# Editing a nanobody against a DUF4426 protein

The starting design is a 112-residue nanobody set against a DUF4426 domain-containing protein from Rhodanobacteraceae. All complexes here are computed models, and the binding outcomes are predictions drawn from them rather than measurements.

Target sequence: MTRTIALAAWLLALLPAAATAQQHEAGGYTILYSVLPADRLHPEVARRYGVERSERRALLTVIVRRTQGDGSDPAVPARIEGTAQSLLGEPLPLRFREVRGEDAIDYLAEIPLRRPDTWRFTLQVRPEGGSTETVRFQREFPAD

Starting nanobody: EVQLVESGGGLVQAGGSLRLSCVASGITDSRPFLAWYRQPPGNERDWVATIFFHMKIYADSVKGRFTVSRDNAKNTLYLQMNSLEPEDTATYYCWDFNDDIWGQGTLVTVSS

Predicted structure:
Amino acid sequence: MTRTIALAAWLLALLPAAATAQQHEAGGYTILYSVLPADRLHPEVARRYGVERSERRALLTVIVRRTQGDGSDPAVPARIEGTAQSLLGEPLPLRFREVRGEDAIDYLAEIPLRRPDTWRFTLQVRPEGGSTETVRFQREFPAD
Amino acid sequence: EVQLVESGGGLVQAGGSLRLSCVASGITDSRPFLAWYRQPPGNERDWVATIFFHMKIYADSVKGRFTVSRDNAKNTLYLQMNSLEPEDTATYYCWDFNDDIWGQGTLVTVSS
Repeated sequence: MTRTIALAAWLLALLPAAATAQQHEAGGYTILYSVLPADRLHPEVARRYGVERSERRALLTVIVRRTQGDGSDPAVPARIEGTAQSLLGEPLPLRFREVRGEDAIDYLAEIPLRRPDTWRFTLQVRPEGGSTETVRFQREFPAD
Repeated sequence: EVQLVESGGGLVQAGGSLRLSCVASGITDSRPFLAWYRQPPGNERDWVATIFFHMKIYADSVKGRFTVSRDNAKNTLYLQMNSLEPEDTATYYCWDFNDDIWGQGTLVTVSS
């Protein structure tokens, strides 16, 4: 038994790294999201988003597209609420703001960042003209 | 594990065009954020272009000549390079700045 448990522990140490960009499809909509350390944004992206580049912050970006048969998949407005929870602390309510471009609607929220850490997100996303979708995901931030 | 592979490099005469590809594997969704860098012979790596969701931004030296685009079905990022000049000669890399992963690069040589 003890040797079998030790072998299982060794196998667990080989778990693959989690994917960092995710999407959620439901109800004729695609919800795309990403959590990125703010210092990894190109300075021009940070400027256009009104985000300060920092090692101590991460940026959650969410967009919503309506799926269409012609592949155009236009951006749509949405109401977004949610929480983020670090393994190191209490749940944090997310404060979203909207940034619009010519054919884009981006929803941004920031979280504090310490390394190593794992953050778990629960979002309620209601696309304009659609029903509320619950999106759950996590993001690992390994030590530098 | 995410892996990036560039392709499409080669020899082209000045004024010509090439299309580079960056294929991401080890993920199940499209990757809405990647950057192109290039390293000229004997020089440091220089930023070329970034795609981040809907944003596409370019270095001044390539604006109007280079275009990034994405094929979500193939999970592939493209760099269309037009009006190539000898100073565009470099190894071109794609970079996943979200996970800090680089491809191995593809060599572009522009002859005068």

Numbering runs sequentially along each chain and follows no antibody scheme.

The nanobody's CDR2 loop spans the target's strands and a neighboring helical patch. Its Phe53 lies across target Leu32, Tyr33, Ser34, Thr61 and Ile63, while its Phe52, Met55 and Ile57 reach the patch between target Leu41 and Tyr49. In CDR3, Phe97 and Asn98 rest on target Leu36 and make backbone hydrogen bonds to target Arg40. In CDR1, Asp29 meets target Ala21 through Gln23. This design is the current lead until a candidate surpasses it.

## Tyrosine in place of Phe53, Asn98 and Asp100

With tyrosine in place of Phe53, Asn98 and Asp100, the binder is predicted to grip the target less well. The new side chains hydrogen-bond to target Ser34, Arg139 and Arg40, respectively. However, position 53 leaves target Leu32 and Tyr33, and binder Phe97 loses its backbone bond to Arg40. These losses may outweigh the gains, though no single edit can be blamed.

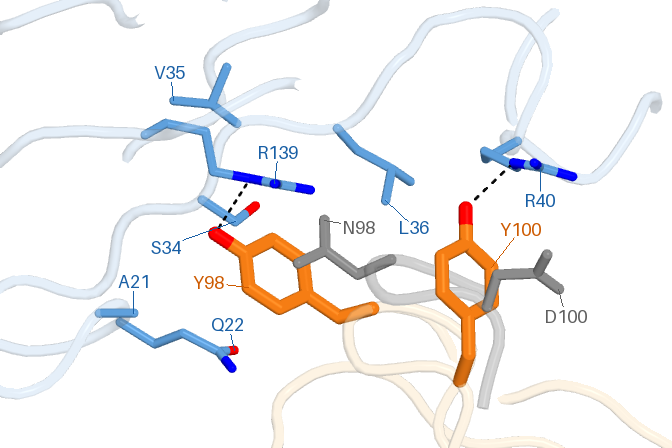
Tyrosine in place of Asn98 and Asp100, with old side chains gray, new ones orange, and target residues including Arg40 and Arg139 blue. Each close-up shows one of several predicted models, with close polar atoms joined by dashes; the discussion ignores those that don't recur across predictions.

## Glycine in place of Asp99

Benchmarked against the current lead, the candidate with glycine in place of Asp99 ranks far lower for predicted binding. Asp99 only grazes target Arg40 and Arg139, yet without it the nanobody cannot be reliably placed. Glycine may loosen CDR3, or the negative charge may matter near those arginines.

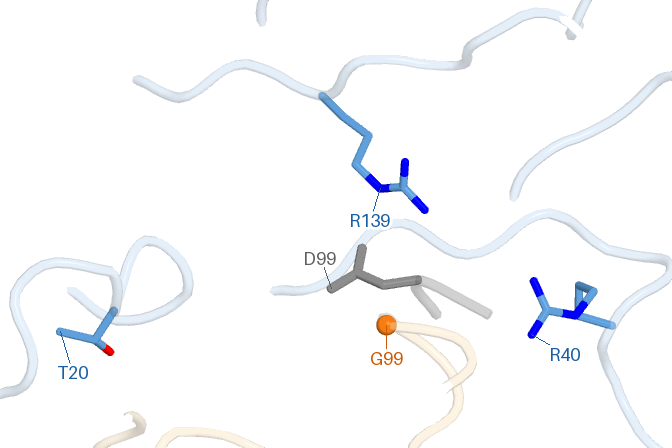
Glycine in place of Asp99, near target Thr20, Arg40 and Arg139.

## Glutamate in place of Met55

Glutamate in place of Met55 is expected to weaken the complex. Methionine lies against target Val45, Arg48 and Tyr49; glutamate keeps Tyr49 and forms a salt bridge with Arg48, but gives up Val45. The binder shifts, and its Phe52 leaves target Leu36. The charge pair apparently fails to repay the lost nonpolar contact.

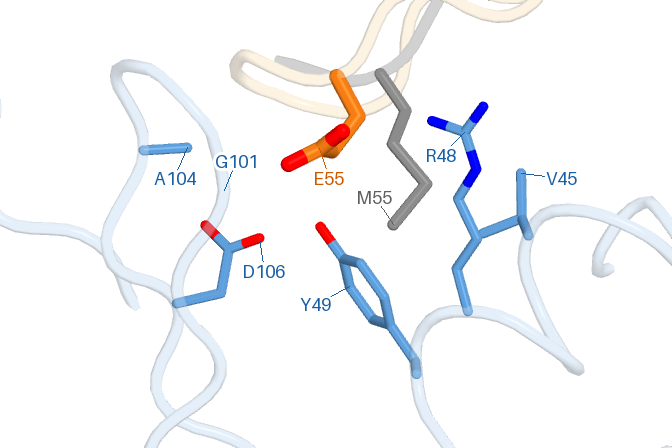
Glutamate in place of Met55, beside target Val45, Arg48 and Tyr49.

## Asparagine in place of Asp29, proline in place of His54, serine in place of Asn98

With these three edits, the modeled grip is far worse. No dependable arrangement emerges for the complex. All three original residues touch the target: Asp29 around Gln22, His54 at Ile63 and Ala104, and Asn98 at Leu36, Arg40 and Arg139. Proline could distort CDR2, but its effect cannot be separated from the others.

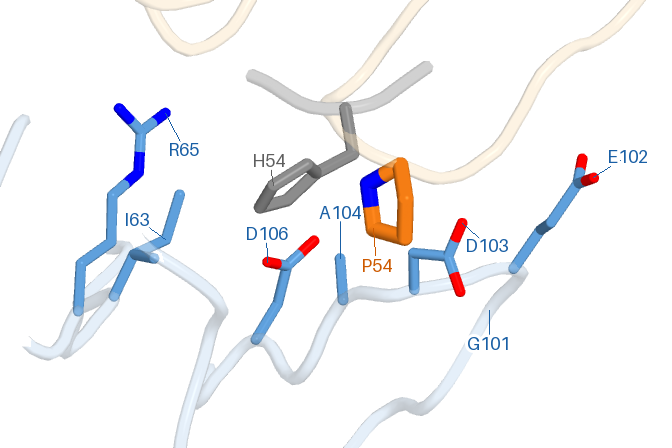
Proline in place of His54, near target Ile63, Arg65 and Ala104.

## Threonine in place of Ile57

Compared with the current lead, threonine in place of Ile57 ranks far lower for predicted binding. The position keeps target Glu44 but loses His42. Binder Phe52 also leaves target Leu36, although binder His54 gains a hydrogen bond to target Asp106. Threonine is branched like isoleucine but smaller and polar, which may suit this patch poorly.

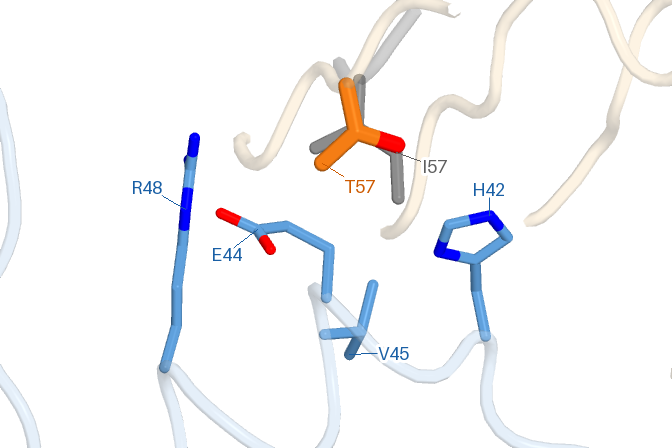
Threonine in place of Ile57, beside target His42 and Glu44.

## Proline in place of Ile27

Proline in place of Ile27 is expected to leave the complex about as stable. Neither residue has a lasting contact with the target. The binder shifts and trades contacts elsewhere, its Thr50 reaching target Val45 as its Met55 leaves, and the exchanges seem to cancel.

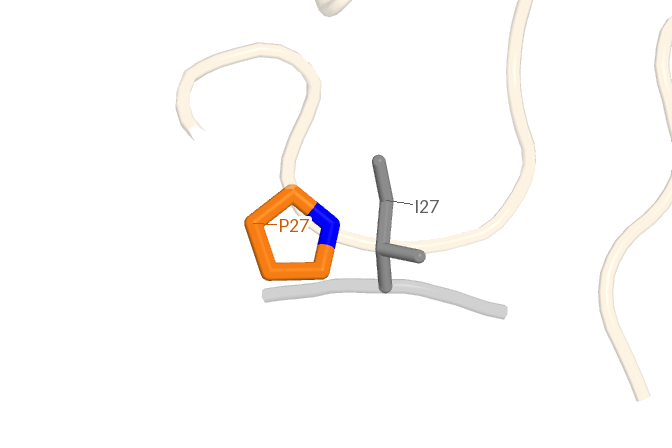
Proline in place of Ile27, with the old binder overlaid on the new pose and no target residue near enough to draw.

## Valine in place of Ile57

With valine in place of Ile57, the predicted grip is about the same. Valine touches target Glu44 and Val45 instead of His42 and Glu44. Because it is close to threonine in size and shape, the comparison suggests that threonine's penalty comes from its hydroxyl group.

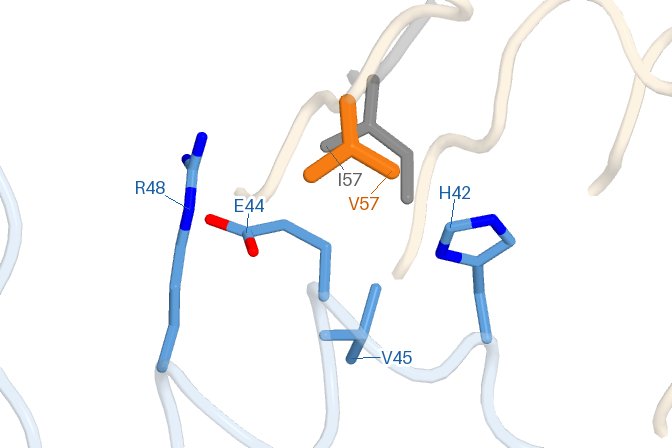
Valine in place of Ile57, beside target His42, Glu44 and Val45.

## Arginine in place of Phe97

Set against the current lead, arginine in place of Phe97 ranks far lower for computed binding. Phenylalanine covers target Leu36 and bonds through the backbone to Arg40, whereas this candidate has no trustworthy placement. A positive charge plausibly fits badly between a leucine and another arginine.

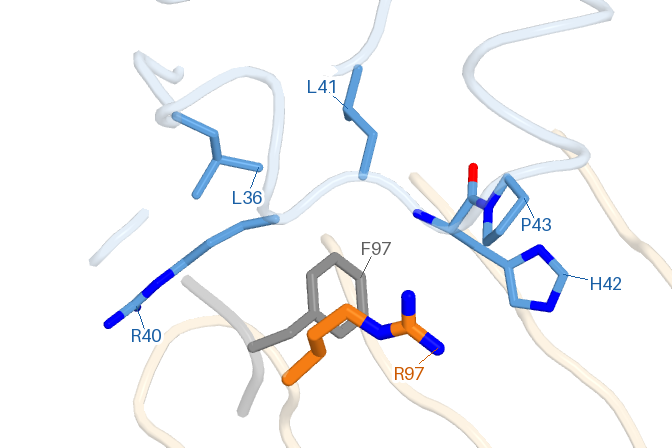
Arginine in place of Phe97, near target Leu36, Arg40 and Leu41.

## Phenylalanine in place of Ile57

Phenylalanine in place of Ile57 is expected to strengthen the complex. The binder resettles, and position 57 moves from target His42 and Glu44 to Val45, Arg48 and Tyr49. An aromatic ring probably suits this surface, where it can lie against nonpolar atoms and arginine's flat charged group. Binder Phe33 gains target Leu36 and Leu41, while binder Phe52 loses target Leu41 and Val45. This candidate becomes the current lead.

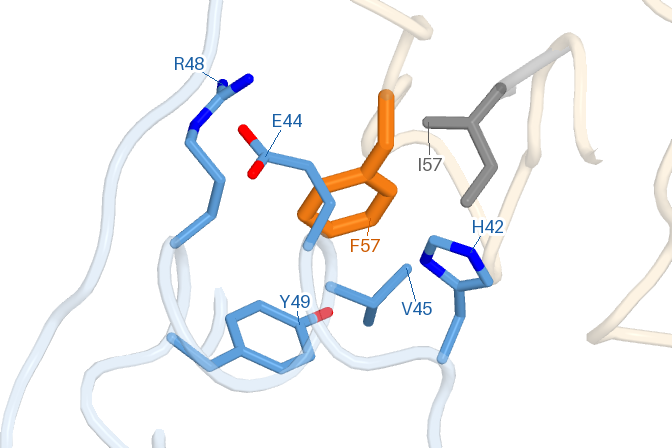
Phenylalanine in place of Ile57, beside target Val45, Arg48 and Tyr49.

## Threonine in place of Ser30, tyrosine in place of Phe52, phenylalanine in place of Met55

With these three edits, the binder is predicted to hold the target far less well. Thr30 reaches target Leu32, Tyr52 hydrogen-bonds to target Ser34 and Thr61, and Phe55 adds target Arg48. But the binder moves, drawing its Phe33 off target Leu36 and Leu41 and its Phe57 off target Tyr49. Together, the bulkier residues may displace more useful packing than they supply.

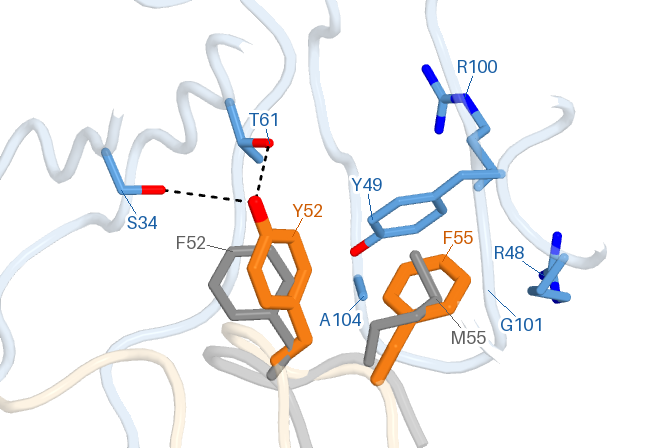
Phenylalanine in place of Met55 and tyrosine in place of Phe52, near target Ser34, Arg48, Tyr49 and Thr61.

## Tyrosine in place of Asp100

Benchmarked against the current lead, tyrosine in place of Asp100 ranks far lower for predicted binding. The ring lies against target Arg40, which aspartate only brushes, while binder Phe52 loses target Leu36. Removing a negative charge near Arg40 may contribute, but the contacts alone hardly explain so large a drop.

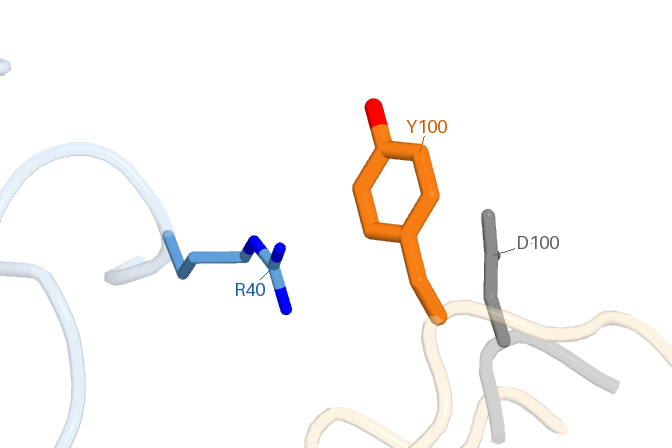
Tyrosine in place of Asp100, beside target Arg40.

## Methionine in place of Phe52

Methionine in place of Phe52 is expected to make the complex stronger. The ring touches target Ser34, Leu36, Tyr49 and Thr61; methionine keeps only Tyr49 and adds Leu41. Binder Asn98 also regains target Leu36 and its backbone bond to Arg40. A flexible nonpolar chain may let CDR2 and CDR3 seat together more easily. Met52 joins Phe57 in the current lead.

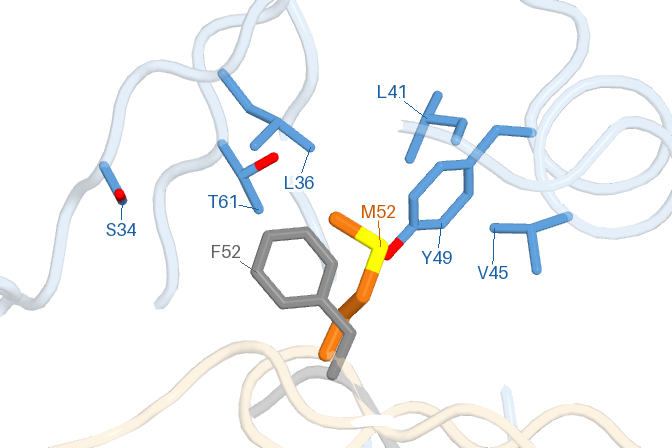
Methionine in place of Phe52, near target Leu36, Leu41 and Tyr49.

## Glutamate in place of Asn98

With glutamate in place of Asn98, the modeled grip is about the same. Contact with target Leu36 and the backbone bond to Arg40 persist. A new hydrogen bond to target Ser34 and a salt bridge from binder Asp60 to target Arg48 bring no clear gain, perhaps because polar groups must shed water to pair.

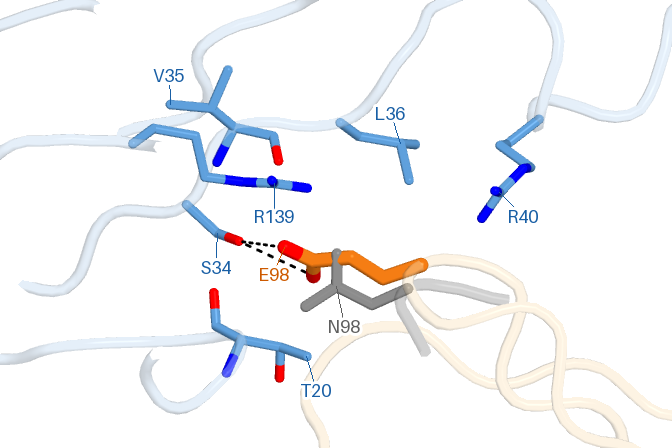
Glutamate in place of Asn98, near target Ser34, Leu36 and Arg40.

## Serine in place of Asp29

Compared with the current lead, serine in place of Asp29 ranks about equally for predicted binding. In this lead Asp29 has no persistent target partner, and serine finds none either. Binder Pro32 picks up target Gln22 without evident benefit.

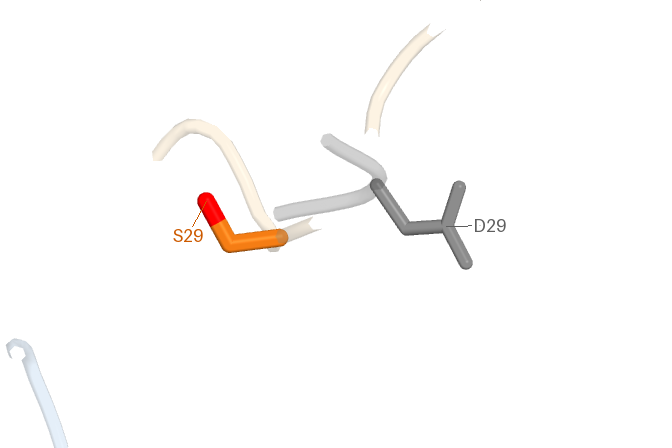
Serine in place of Asp29, with no target residue close enough to show.

## Lysine in place of Arg31

Lysine in place of Arg31 is expected to leave binding essentially unchanged. Arginine only skims target Thr20, and lysine keeps the positive charge without settling on the target, so little appears to be at stake.

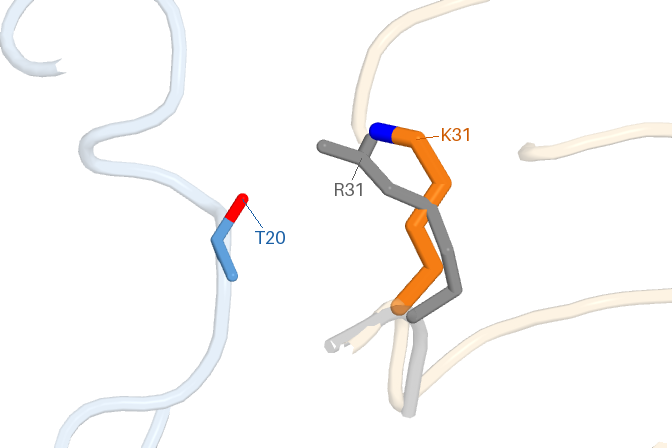
Lysine in place of Arg31, near target Thr20.

## Glutamate in place of Phe57, histidine in place of Phe97, leucine in place of Asp100

With these three edits, the predicted grip is worse. Glu57 forms a salt bridge with target Arg48 but loses Val45. His97 keeps target Leu36 and the backbone bond to Arg40, but no longer lies against that arginine, while Leu100 touches it without offering a charge. The result echoes glutamate at position 55, although any of the edits could be responsible.

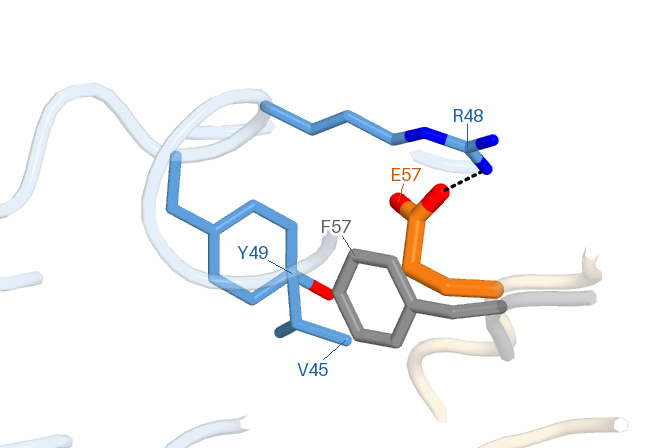
Glutamate in place of Phe57, beside target Val45, Arg48 and Tyr49.

## Isoleucine in place of Ser30, valine in place of Phe33, methionine in place of Phe97

Set against the current lead, the candidate with these three edits ranks higher for predicted binding. Ile30 rests on target Gln23, where serine only skirts Thr20 and Ala21. The smaller Val33 largely withdraws from target Ser34 and Leu36. Met97 keeps target Leu36 and the backbone bond to Arg40, and reaches Leu41.

Nearby, binder Trp95 meets target Arg40, and binder Pro32 and Asn98 engage target Gln22. The loops may fit better as a group, but no edit earns the credit alone. All three are carried forward.

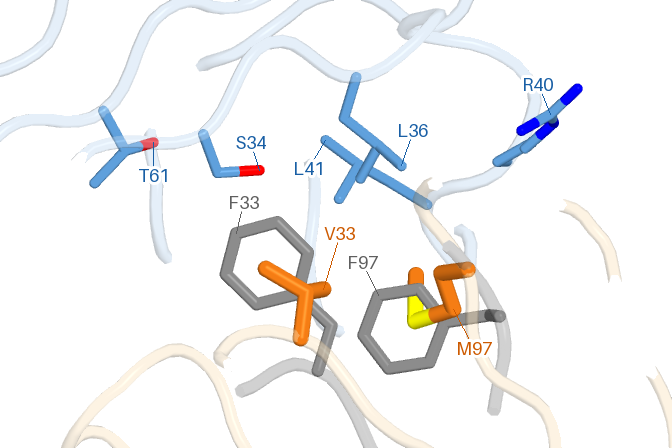
Methionine in place of Phe97 and valine in place of Phe33, near target Ser34, Leu36, Arg40 and Leu41.

## Arginine in place of Asn98

Arginine in place of Asn98 is expected to leave the complex about as strong. Hydrogen bonds to target Gln22 and Ser34 give way to packing against Gln22 and Arg139, bringing like charges close. The backbone bonds to target Arg40 and Arg139 survive, which may explain the tolerance. The lead keeps Asn98.

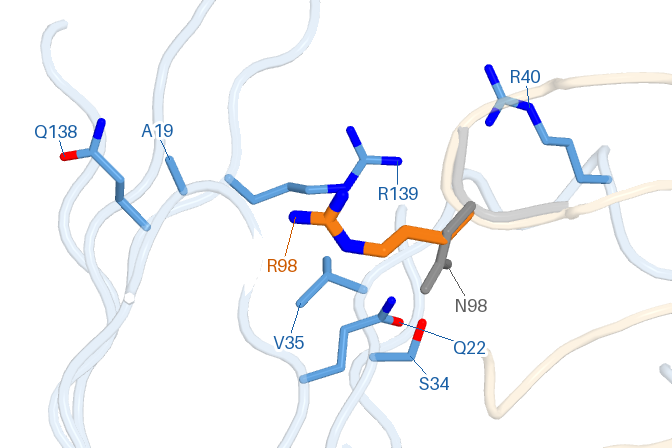
Arginine in place of Asn98, near target Gln22, Arg40 and Arg139.

## The resulting design

The best design carries isoleucine in place of Ser30, valine in place of Phe33, methionine in place of Phe52 and Phe97, and phenylalanine in place of Ile57. Its predicted binding is far better than the starting design's, and its interface is modeled with confidence.

Final nanobody: EVQLVESGGGLVQAGGSLRLSCVASGITDIRPVLAWYRQPPGNERDWVATIMFHMKFYADSVKGRFTVSRDNAKNTLYLQMNSLEPEDTATYYCWDMNDDIWGQGTLVTVSS

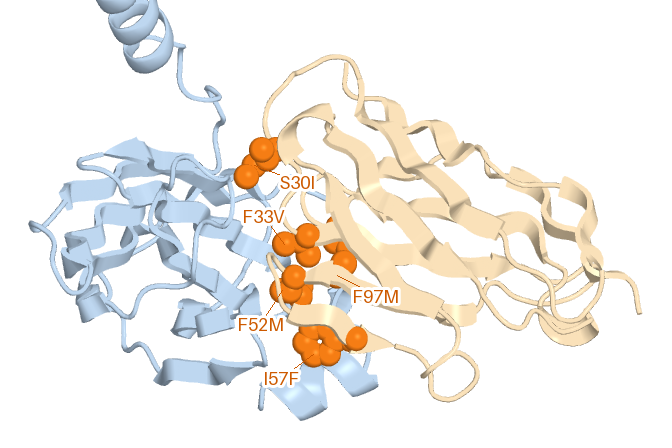
The whole final complex, with the target pale blue, the binder pale orange and the changed side chains as orange spheres.

## What this target wants from a binder

The predictions favor nonpolar side chains against the target's helical patch. The clearest evidence comes from single edits: an aromatic ring at binder position 57 for target Val45, Arg48 and Tyr49, and a flexible methionine at 52 for target Leu41 and Tyr49. Binder Phe53 stays across the strands, and Met55 now lies along the target stretch from Val99 to Asp106. Binder Ile30, Val33 and Met97 are supported only as a set.

In CDR3, the models favor a nonpolar residue at 97 over target Leu36, backbone bonds from 97 and 98 to target Arg40, and aspartates at 99 and 100, the latter forming a salt bridge with Arg40 in the final design. Position 98 tolerates either charge, and the single edits at binder positions 27, 29 and 31 make little difference.

The predictions argue against glutamate at 55, threonine at 57, arginine at 97, glycine at 99 and tyrosine at 100. More broadly, they discourage adding a hydrogen bond or salt bridge at the expense of packing around target Leu36 and Val45.